# Nanobody variants against a Photobacterium aminopeptidase

The target is an aminopeptidase from Photobacterium, possibly a single domain of it.

Target sequence: MDYDFSQTEINIEQGTLVVTPPLFEFDNFTVVAKVLLQRLDATLIDQEPSADLQQWLIDFEGCQLLLKAEYYTASMWLELLTLNDIESLIFIQQLLSHY

Starting nanobody, numbered sequentially along the chain: EVQLVESGGGVVQPGGSLRLSCAASGFAISTRTMYWYRQAAGIERELIASIGKTGFPEYVKSVKGRFTISRDNSENTMYLQMNSLRAEDTGLYYCAKFEYRPASSPGGTGTPYLYWGQGTLVTVSS

Predicted starting complex, target first:
Amino acid sequence: MDYDFSQTEINIEQGTLVVTPPLFEFDNFTVVAKVLLQRLDATLIDQEPSADLQQWLIDFEGCQLLLKAEYYTASMWLELLTLNDIESLIFIQQLLSHY
Amino acid sequence: EVQLVESGGGVVQPGGSLRLSCAASGFAISTRTMYWYRQAAGIERELIASIGKTGFPEYVKSVKGRFTISRDNSENTMYLQMNSLRAEDTGLYYCAKFEYRPASSPGGTGTPYLYWGQGTLVTVSS
């Protein structure tokens, strides 16, 4: 799977980075999420089962954050646990834009 | 003490090849994502490739298919094999690693930065 994550939208005030691959469906979230994690070299720490929202706790170079997806909106985004880590999110956006 | 030392740069004709090395000390390269960046005159440093903790590589579009990143964990050294070199590949090549200490941890600022070596010069000229 070769997904294009280069188009993103960052919201610095909310600490979110929206990543919307074109073929995202609820049934393929795990596949898409694993490709994103591999591209960032991020580690899955924990996942919370939910009916409508997927949420993975991940580690990017020591920064813990959430990878979230919502089925009905076909949306996927990274979300900081604290706005103090905003520079890590900005770096992630830069990596994705260059790959 | 963390150190990154690049080597292997030189002068080569277009179409030629070079192999760069990044010798690391003070940490094990297998525990961190490692990056190659380059800087041409008058341009900011740009990412060209990375190699993840498991050895999985990523490349920017301009070098994909021509450059190969690799590492030797026993030598604590990362490599960049550069083939089919072009004039626009001329520049100072740096290896780097990401440094992050969250603000909630002892001594943490929450501000990440890339730790760089001194660079090795690659000149592609006819």

All structures and binding outcomes here are computed predictions, and none comes from an experiment.

## 1. Y35W and Y100N

Q: What happens when the binder takes Y35W in CDR1 and Y100N in CDR3?

A: Predicted affinity is about level, so the start remains the parent sequence. Trp35 keeps the tyrosine's contacts with target Phe91 and Leu95 and adds Glu61. Binder Tyr100 lies against target Gly62, Cys63 and Asp85, hydrogen bonding to the last, whereas Asn100 bonds to target Ser88 and the Glu61 backbone. Gains and losses may cancel.

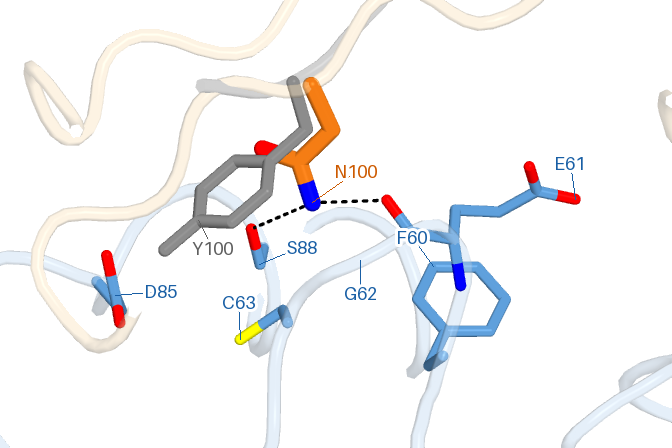
Y100N, with the old side chain in gray, the new one in orange, and target residues including Glu61, Asp85 and Ser88 in blue. In every panel, a dashed line is a polar contact in that particular model; the text goes by what most predictions agree on, which may be fewer bonds.

## 2. Y35L

Q: What does Y35L do alone?

A: Predicted affinity falls sharply. Binder Tyr35 rests on the target's helical residues Phe91 and Leu95, but with leucine no reliable complex emerges. Since leucine is also hydrophobic, this patch probably needs the reach or flat face of an aromatic ring.

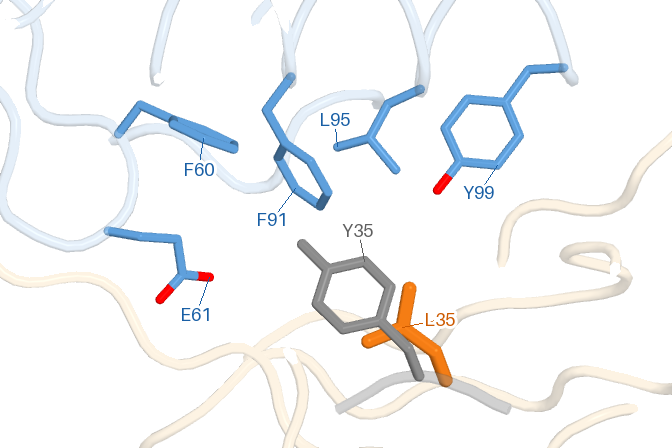
Y35L beside target Phe91, Leu95 and Tyr99.

## 3. Y35K and Y100D

Q: How does the binder fare with two charged replacements, Y35K and Y100D?

A: It comes out far behind in the prediction, with no dependable pose. Lys35 would bring a charge to the hydrophobic target residues Phe91 and Leu95, while Asp100 would sit near the target's acidic Glu61 and Asp85. Either mismatch could be responsible.

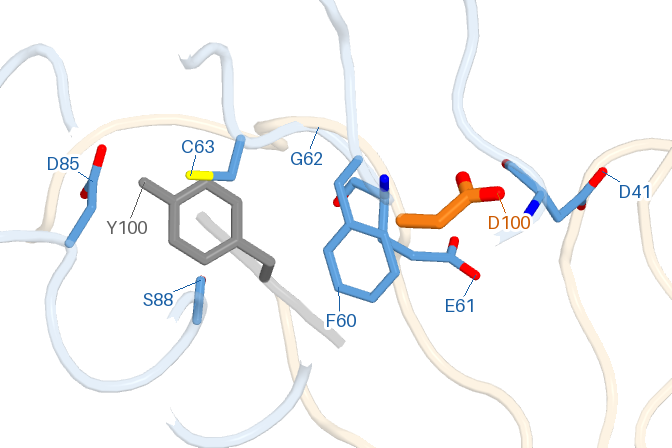
Y100D laid onto the parent's pose, near target Glu61, Cys63 and Asp85.

## 4. F56Y

Q: Does adding a hydroxyl through F56Y in CDR2 matter?

A: The predicted effect is roughly neutral, and the parent sequence keeps Phe56. Both rings lean on target Gln38, and the hydroxyl finds no new partner, which suggests that the ring supplies the useful contact.

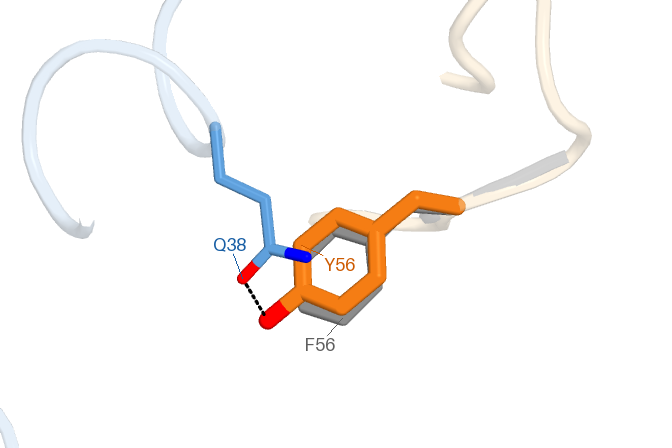
F56Y next to target Gln38.

## 5. F56M and L114Y

Q: What follows from pairing F56M with L114Y in CDR3?

A: Predicted affinity falls. In the parent sequence, Phe56 meets target Gln38 and Leu114 meets target Phe91, but the variant cannot be placed with confidence. Flexible methionine may cover the glutamine less well, or tyrosine may crowd the phenylalanine.

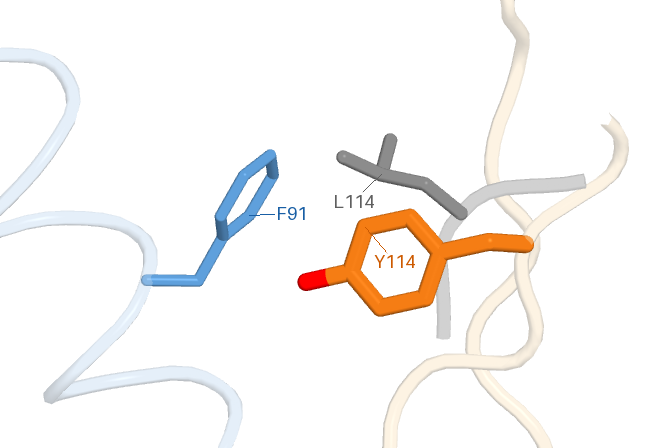
L114Y next to target Phe91.

## 6. T33Y and Y100F

Q: What is the effect of T33Y in CDR1 together with Y100F?

A: The predicted effect is strongly negative, and the binding geometry becomes uncertain. Binder Thr33 hydrogen bonds to target Asp41 and Glu61, in a space that may be too tight for tyrosine. Phe100 also lacks the hydroxyl that can bond to target Asp85, so both mutations could remove polar anchors.

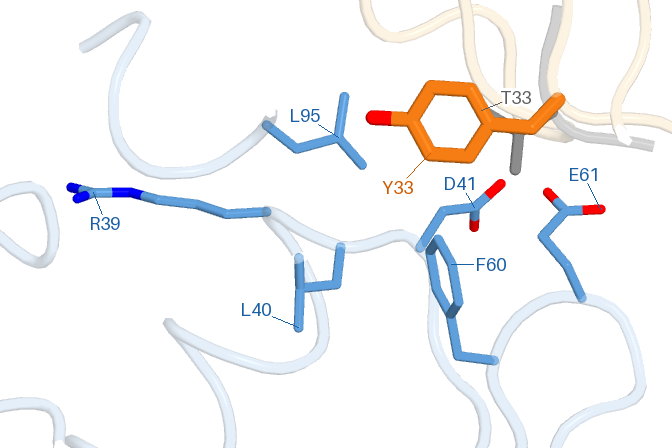
T33Y among target Arg39, Asp41 and Glu61.

## 7. K53R and G110S

Q: How do K53R in CDR2 and G110S in CDR3 change things?

A: Predicted affinity rises, and this variant becomes the parent sequence. Arg53 retains the lysine's salt bridge and backbone hydrogen bonds with target Asp41, and the longer side chain also bonds to target Thr43. Binder Gly110 only grazes target Asn84 and Asp85, whereas Ser110 forms a backbone-to-backbone hydrogen bond with that asparagine. Either mutation, or both, may supply the gain.

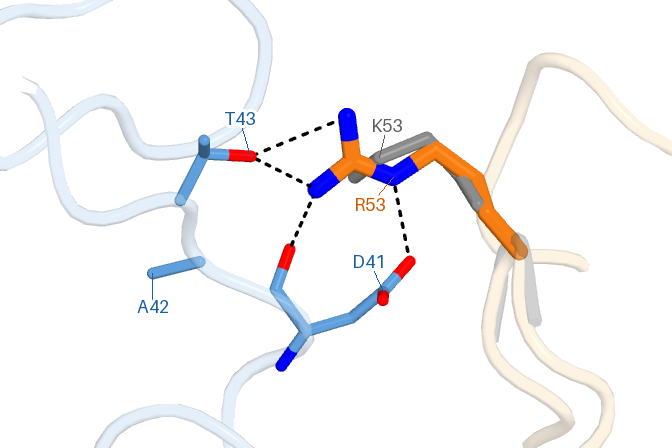
K53R with target Asp41, Ala42 and Thr43.

## 8. Y35I and P112N

Q: Where does Y35I, combined with P112N in CDR3, leave the binder?

A: It comes out far behind in the prediction. In the parent sequence, Tyr35 now touches the target only lightly, while Pro112 sits against target Glu87, Ser88 and Phe91. The variant has no trustworthy pose. Losing the ring at position 35 may be enough, as with Y35L, though Asn112 could contribute.

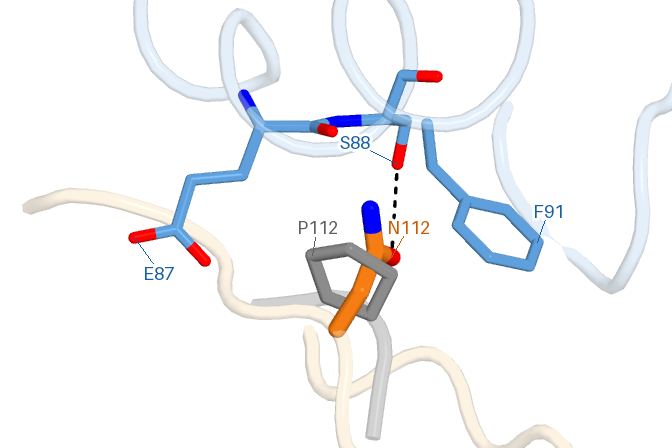
P112N beside target Glu87, Ser88 and Phe91.

## 9. E58Q and G108Y

Q: What comes of E58Q in CDR2 plus G108Y in CDR3?

A: The predicted effect is positive, and both mutations join the parent sequence. Gln58 gives up the glutamate's salt bridge to target Arg39 for a hydrogen bond to its backbone, while still resting against that arginine and target Tyr99. Binder Gly108 brushes target Asn84, and Tyr108 has no consistent partner. Elsewhere, binder Tyr35 settles back onto target Phe91. The contacts point toward the glutamine, but Tyr108 could help indirectly by restraining the loop.

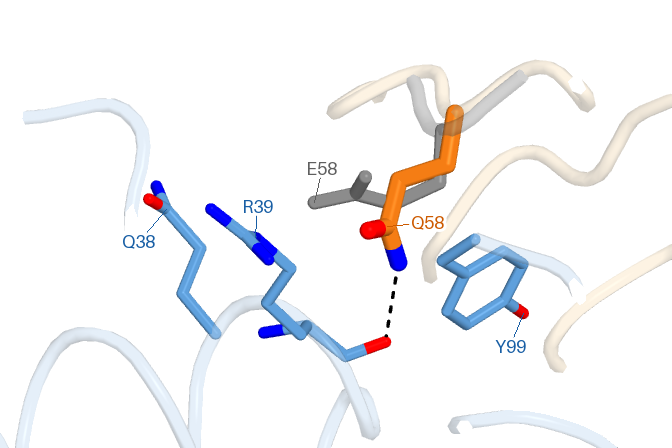
E58Q with target Gln38, Arg39 and Tyr99.

## 10. F56T

Q: What does the smaller side chain of F56T do?

A: Predicted affinity falls steeply. The ring that covers target Gln38 is gone, and no convincing complex is modelled. Given that tyrosine is tolerated here, short, branched threonine probably offers too little surface.

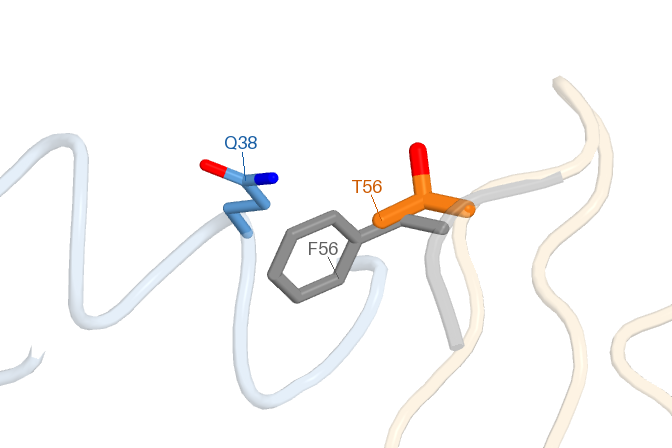
F56T beside target Gln38.

## 11. T33P

Q: How does the binder respond to T33P?

A: The predicted effect is strongly negative, leaving no reliable pose. Proline has neither a hydroxyl nor a backbone NH to replace the threonine's hydrogen bonds with target Asp41 and Glu61. Its rigid ring may also distort CDR1.

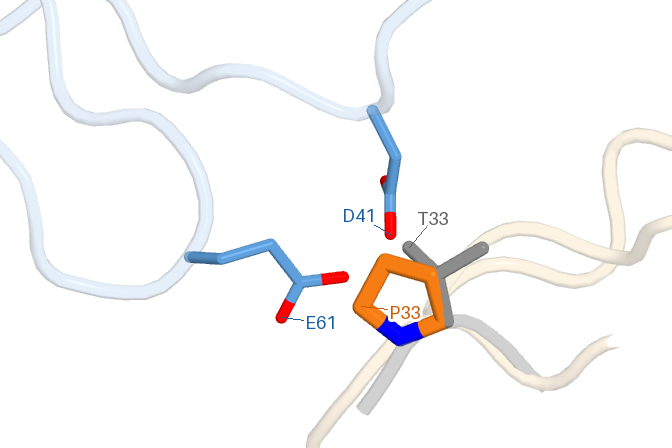
T33P laid onto the parent's pose, with target Asp41 and Glu61.

## 12. Y100L and A103N

Q: What happens with Y100L and A103N, both in CDR3?

A: This variant comes out far behind in the prediction. Leu100 merely skims target Ser88, losing the tyrosine's contacts with target Gly62, Cys63 and Asp85, including the hydrogen bond. Asn103 makes no lasting contact, but Ala103 has only a faint one with target Asn84 to lose. Position 100 is therefore the likelier cause.

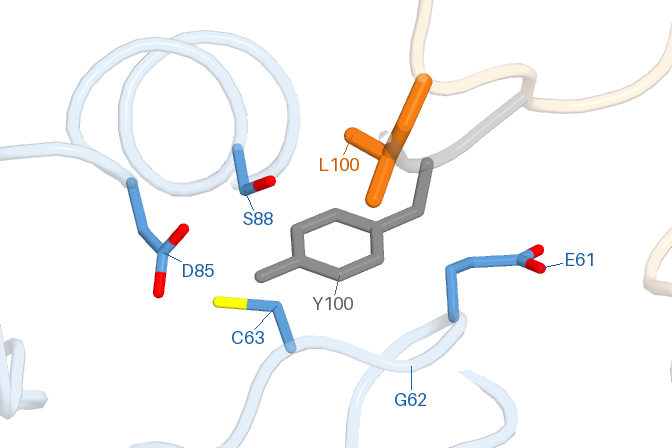
Y100L among target Gly62, Cys63, Asp85 and Ser88.

## 13. R53N and Q58K

Q: What do R53N and Q58K do together in CDR2?

A: Predicted affinity falls a long way, and the binder's placement is unresolved. Asn53 cannot form the arginine's salt bridge with target Asp41 and may not reach target Thr43. Lys58 would put a positive charge beside target Arg39, where glutamine bonds to the backbone. Lost attraction and added repulsion are both plausible.

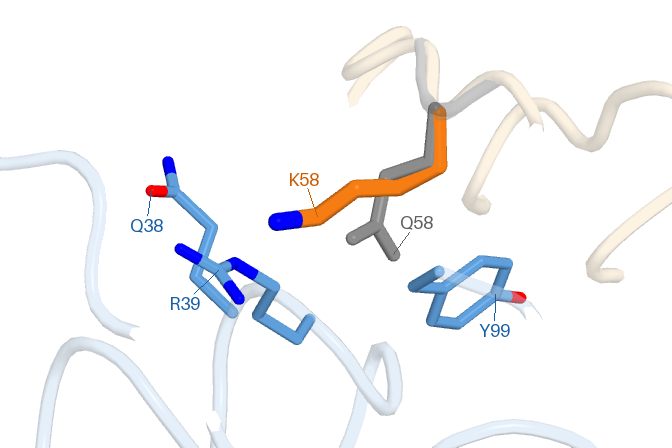
Q58K laid onto the parent's pose, near target Gln38, Arg39 and Tyr99.

## 14. F98K

Q: How does F98K in CDR3 fare?

A: It comes out far behind in the prediction. Binder Phe98 presses against target Glu61 and Phe91. Lysine might in principle pair with the glutamate, yet no credible pose results, suggesting that nonpolar packing matters more here than opposite charge.

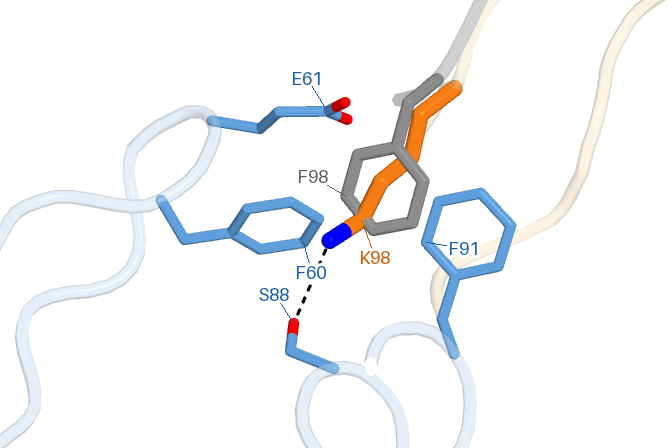
F98K with target Phe60, Glu61 and Phe91.

## 15. P112A

Q: What changes with P112A alone?

A: Predicted affinity rises, and Ala112 enters the parent sequence. Like the proline, it touches target Glu87. The differences lie elsewhere: binder Phe98 gains contact with target Ser88, and binder Ser110 with target Asp85. Removing proline's backbone constraint may let CDR3 fit more closely.

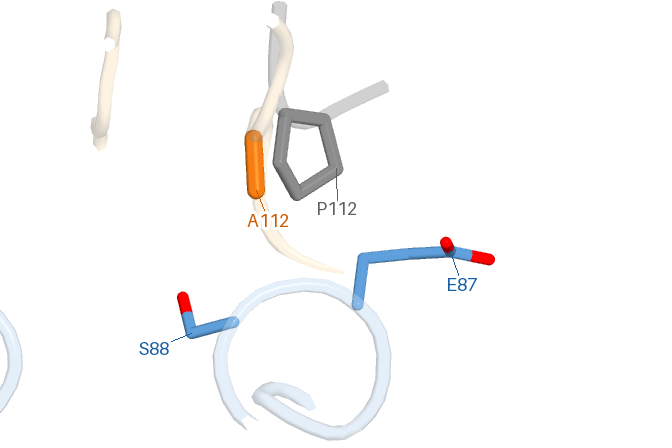
P112A beside target Glu87 and Ser88.

## 16. S50F and F98H

Q: What results from S50F in CDR2 along with F98H?

A: The predicted effect is large and negative. Phe50 loses the serine's hydrogen bond to target Tyr99 and scarcely reaches target Arg39. His98 keeps target Glu61 and Phe91, adding a hydrogen bond to the former, but loses target Phe60 and Ser88. Although binder Tyr35 gains target Glu61, binder Leu47 no longer rests on target Tyr99, nor binder Gln58 on target Arg39. Bulk at position 50 may push the surfaces apart, though neither mutation is tested alone.

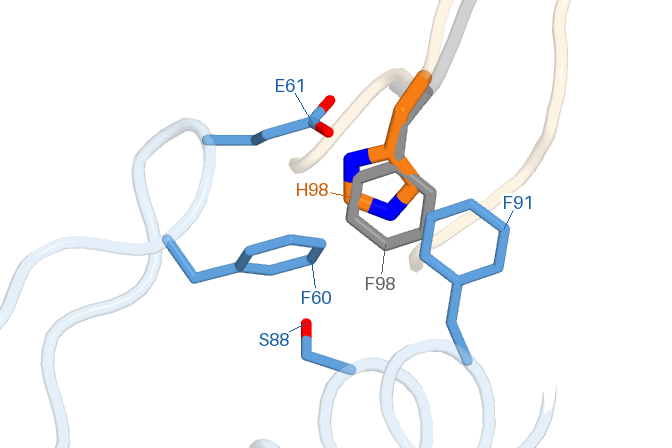
F98H among target Phe60, Glu61, Ser88 and Phe91.

## 17. G52N

Q: What does adding a side chain through G52N in CDR2 do?

A: Predicted affinity falls sharply. Asn52 makes fuller contact with target Asp41 than glycine does, but binder Ser110 loses its hydrogen bond to the target's Asn84 backbone and its packing against Asp85. Making room for asparagine may shift the binder, so that a local contact costs others across the interface.

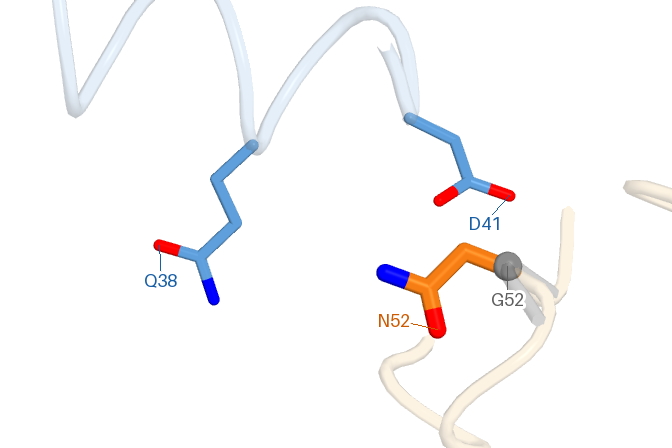
G52N near target Gln38 and Asp41.

## 18. T33M and Y108G

Q: How does T33M perform alongside the reversion Y108G?

A: The pair comes out far behind in the prediction, without a well-defined complex. Methionine cannot reproduce the threonine's side-chain hydrogen bonding at target Asp41 and Glu61. In the parent sequence, the backbone of Tyr108 now bonds to target Asn84, and glycine may loosen that stretch. The two effects cannot be separated.

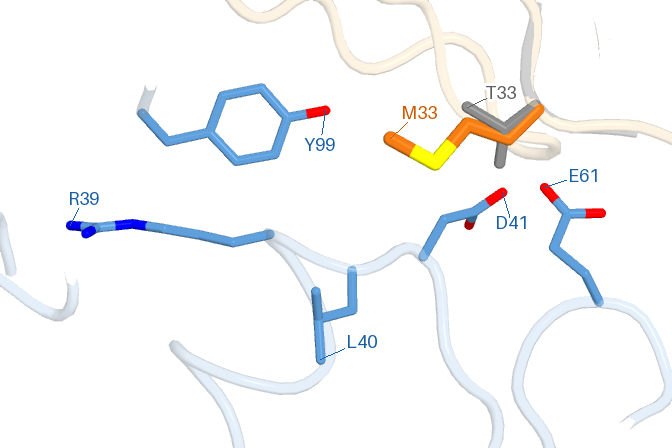
T33M laid onto the parent's pose, with target Arg39, Asp41 and Glu61.

## The final design and what the target favors

The best design is variant 15, which carries K53R, E58Q, G108Y, G110S and P112A and comes out far ahead of the start in the prediction, with a confidently modelled interface.

Final sequence: EVQLVESGGGVVQPGGSLRLSCAASGFAISTRTMYWYRQAAGIERELIASIGRTGFPQYVKSVKGRFTISRDNSENTMYLQMNSLRAEDTGLYYCAKFEYRPASSPGYTSTAYLYWGQGTLVTVSS

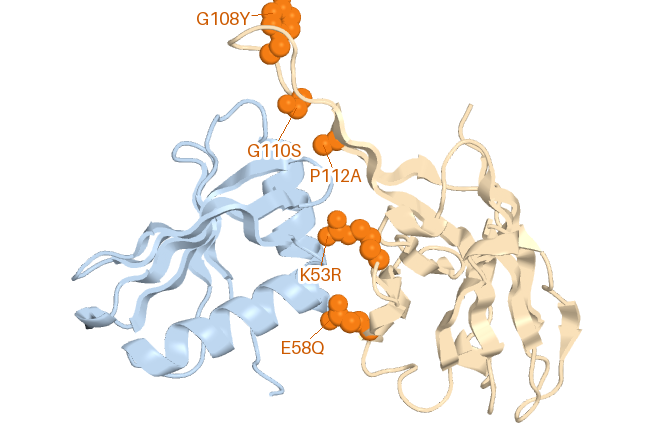
The whole final complex, with the target in pale blue, the binder in pale orange, and side chains that differ from the start as orange spheres.

The predictions favor aromatic binder residues at the core: Tyr35 against target Phe91 and Leu95, and Phe98 against target Phe60 and Phe91. Binder position 56 accepts phenylalanine or tyrosine over target Gln38. Binder Leu114 adds packing on target Phe91, while framework Leu47 and Val60 meet target His98.

Around this core, they favor well-placed polar groups. Binder Thr33 bonds to target Asp41 and Glu61, Ser50 to target Tyr99, Arg53 to target Asp41 and Thr43, and Gln58 to the target's Arg39 backbone. Binder position 100 seems to suit an uncharged hydrogen-bonding side chain: tyrosine, or asparagine when paired with Trp35. Further along CDR3, the preferred arrangement has alanine at 112, with Ser110 and the Tyr108 backbone holding the target's Asn84 and Asp85 loop.

The predictions argue against leucine at binder position 35, threonine at 56, lysine at 98, proline at 33 and asparagine in place of Gly52. Less directly, paired mutations warn against bulk at 33 or 50 and against placing like charges together at 58 or 100. Overall, they favor keeping the aromatic core and its small neighbors while refining the CDR2 and CDR3 contacts around it.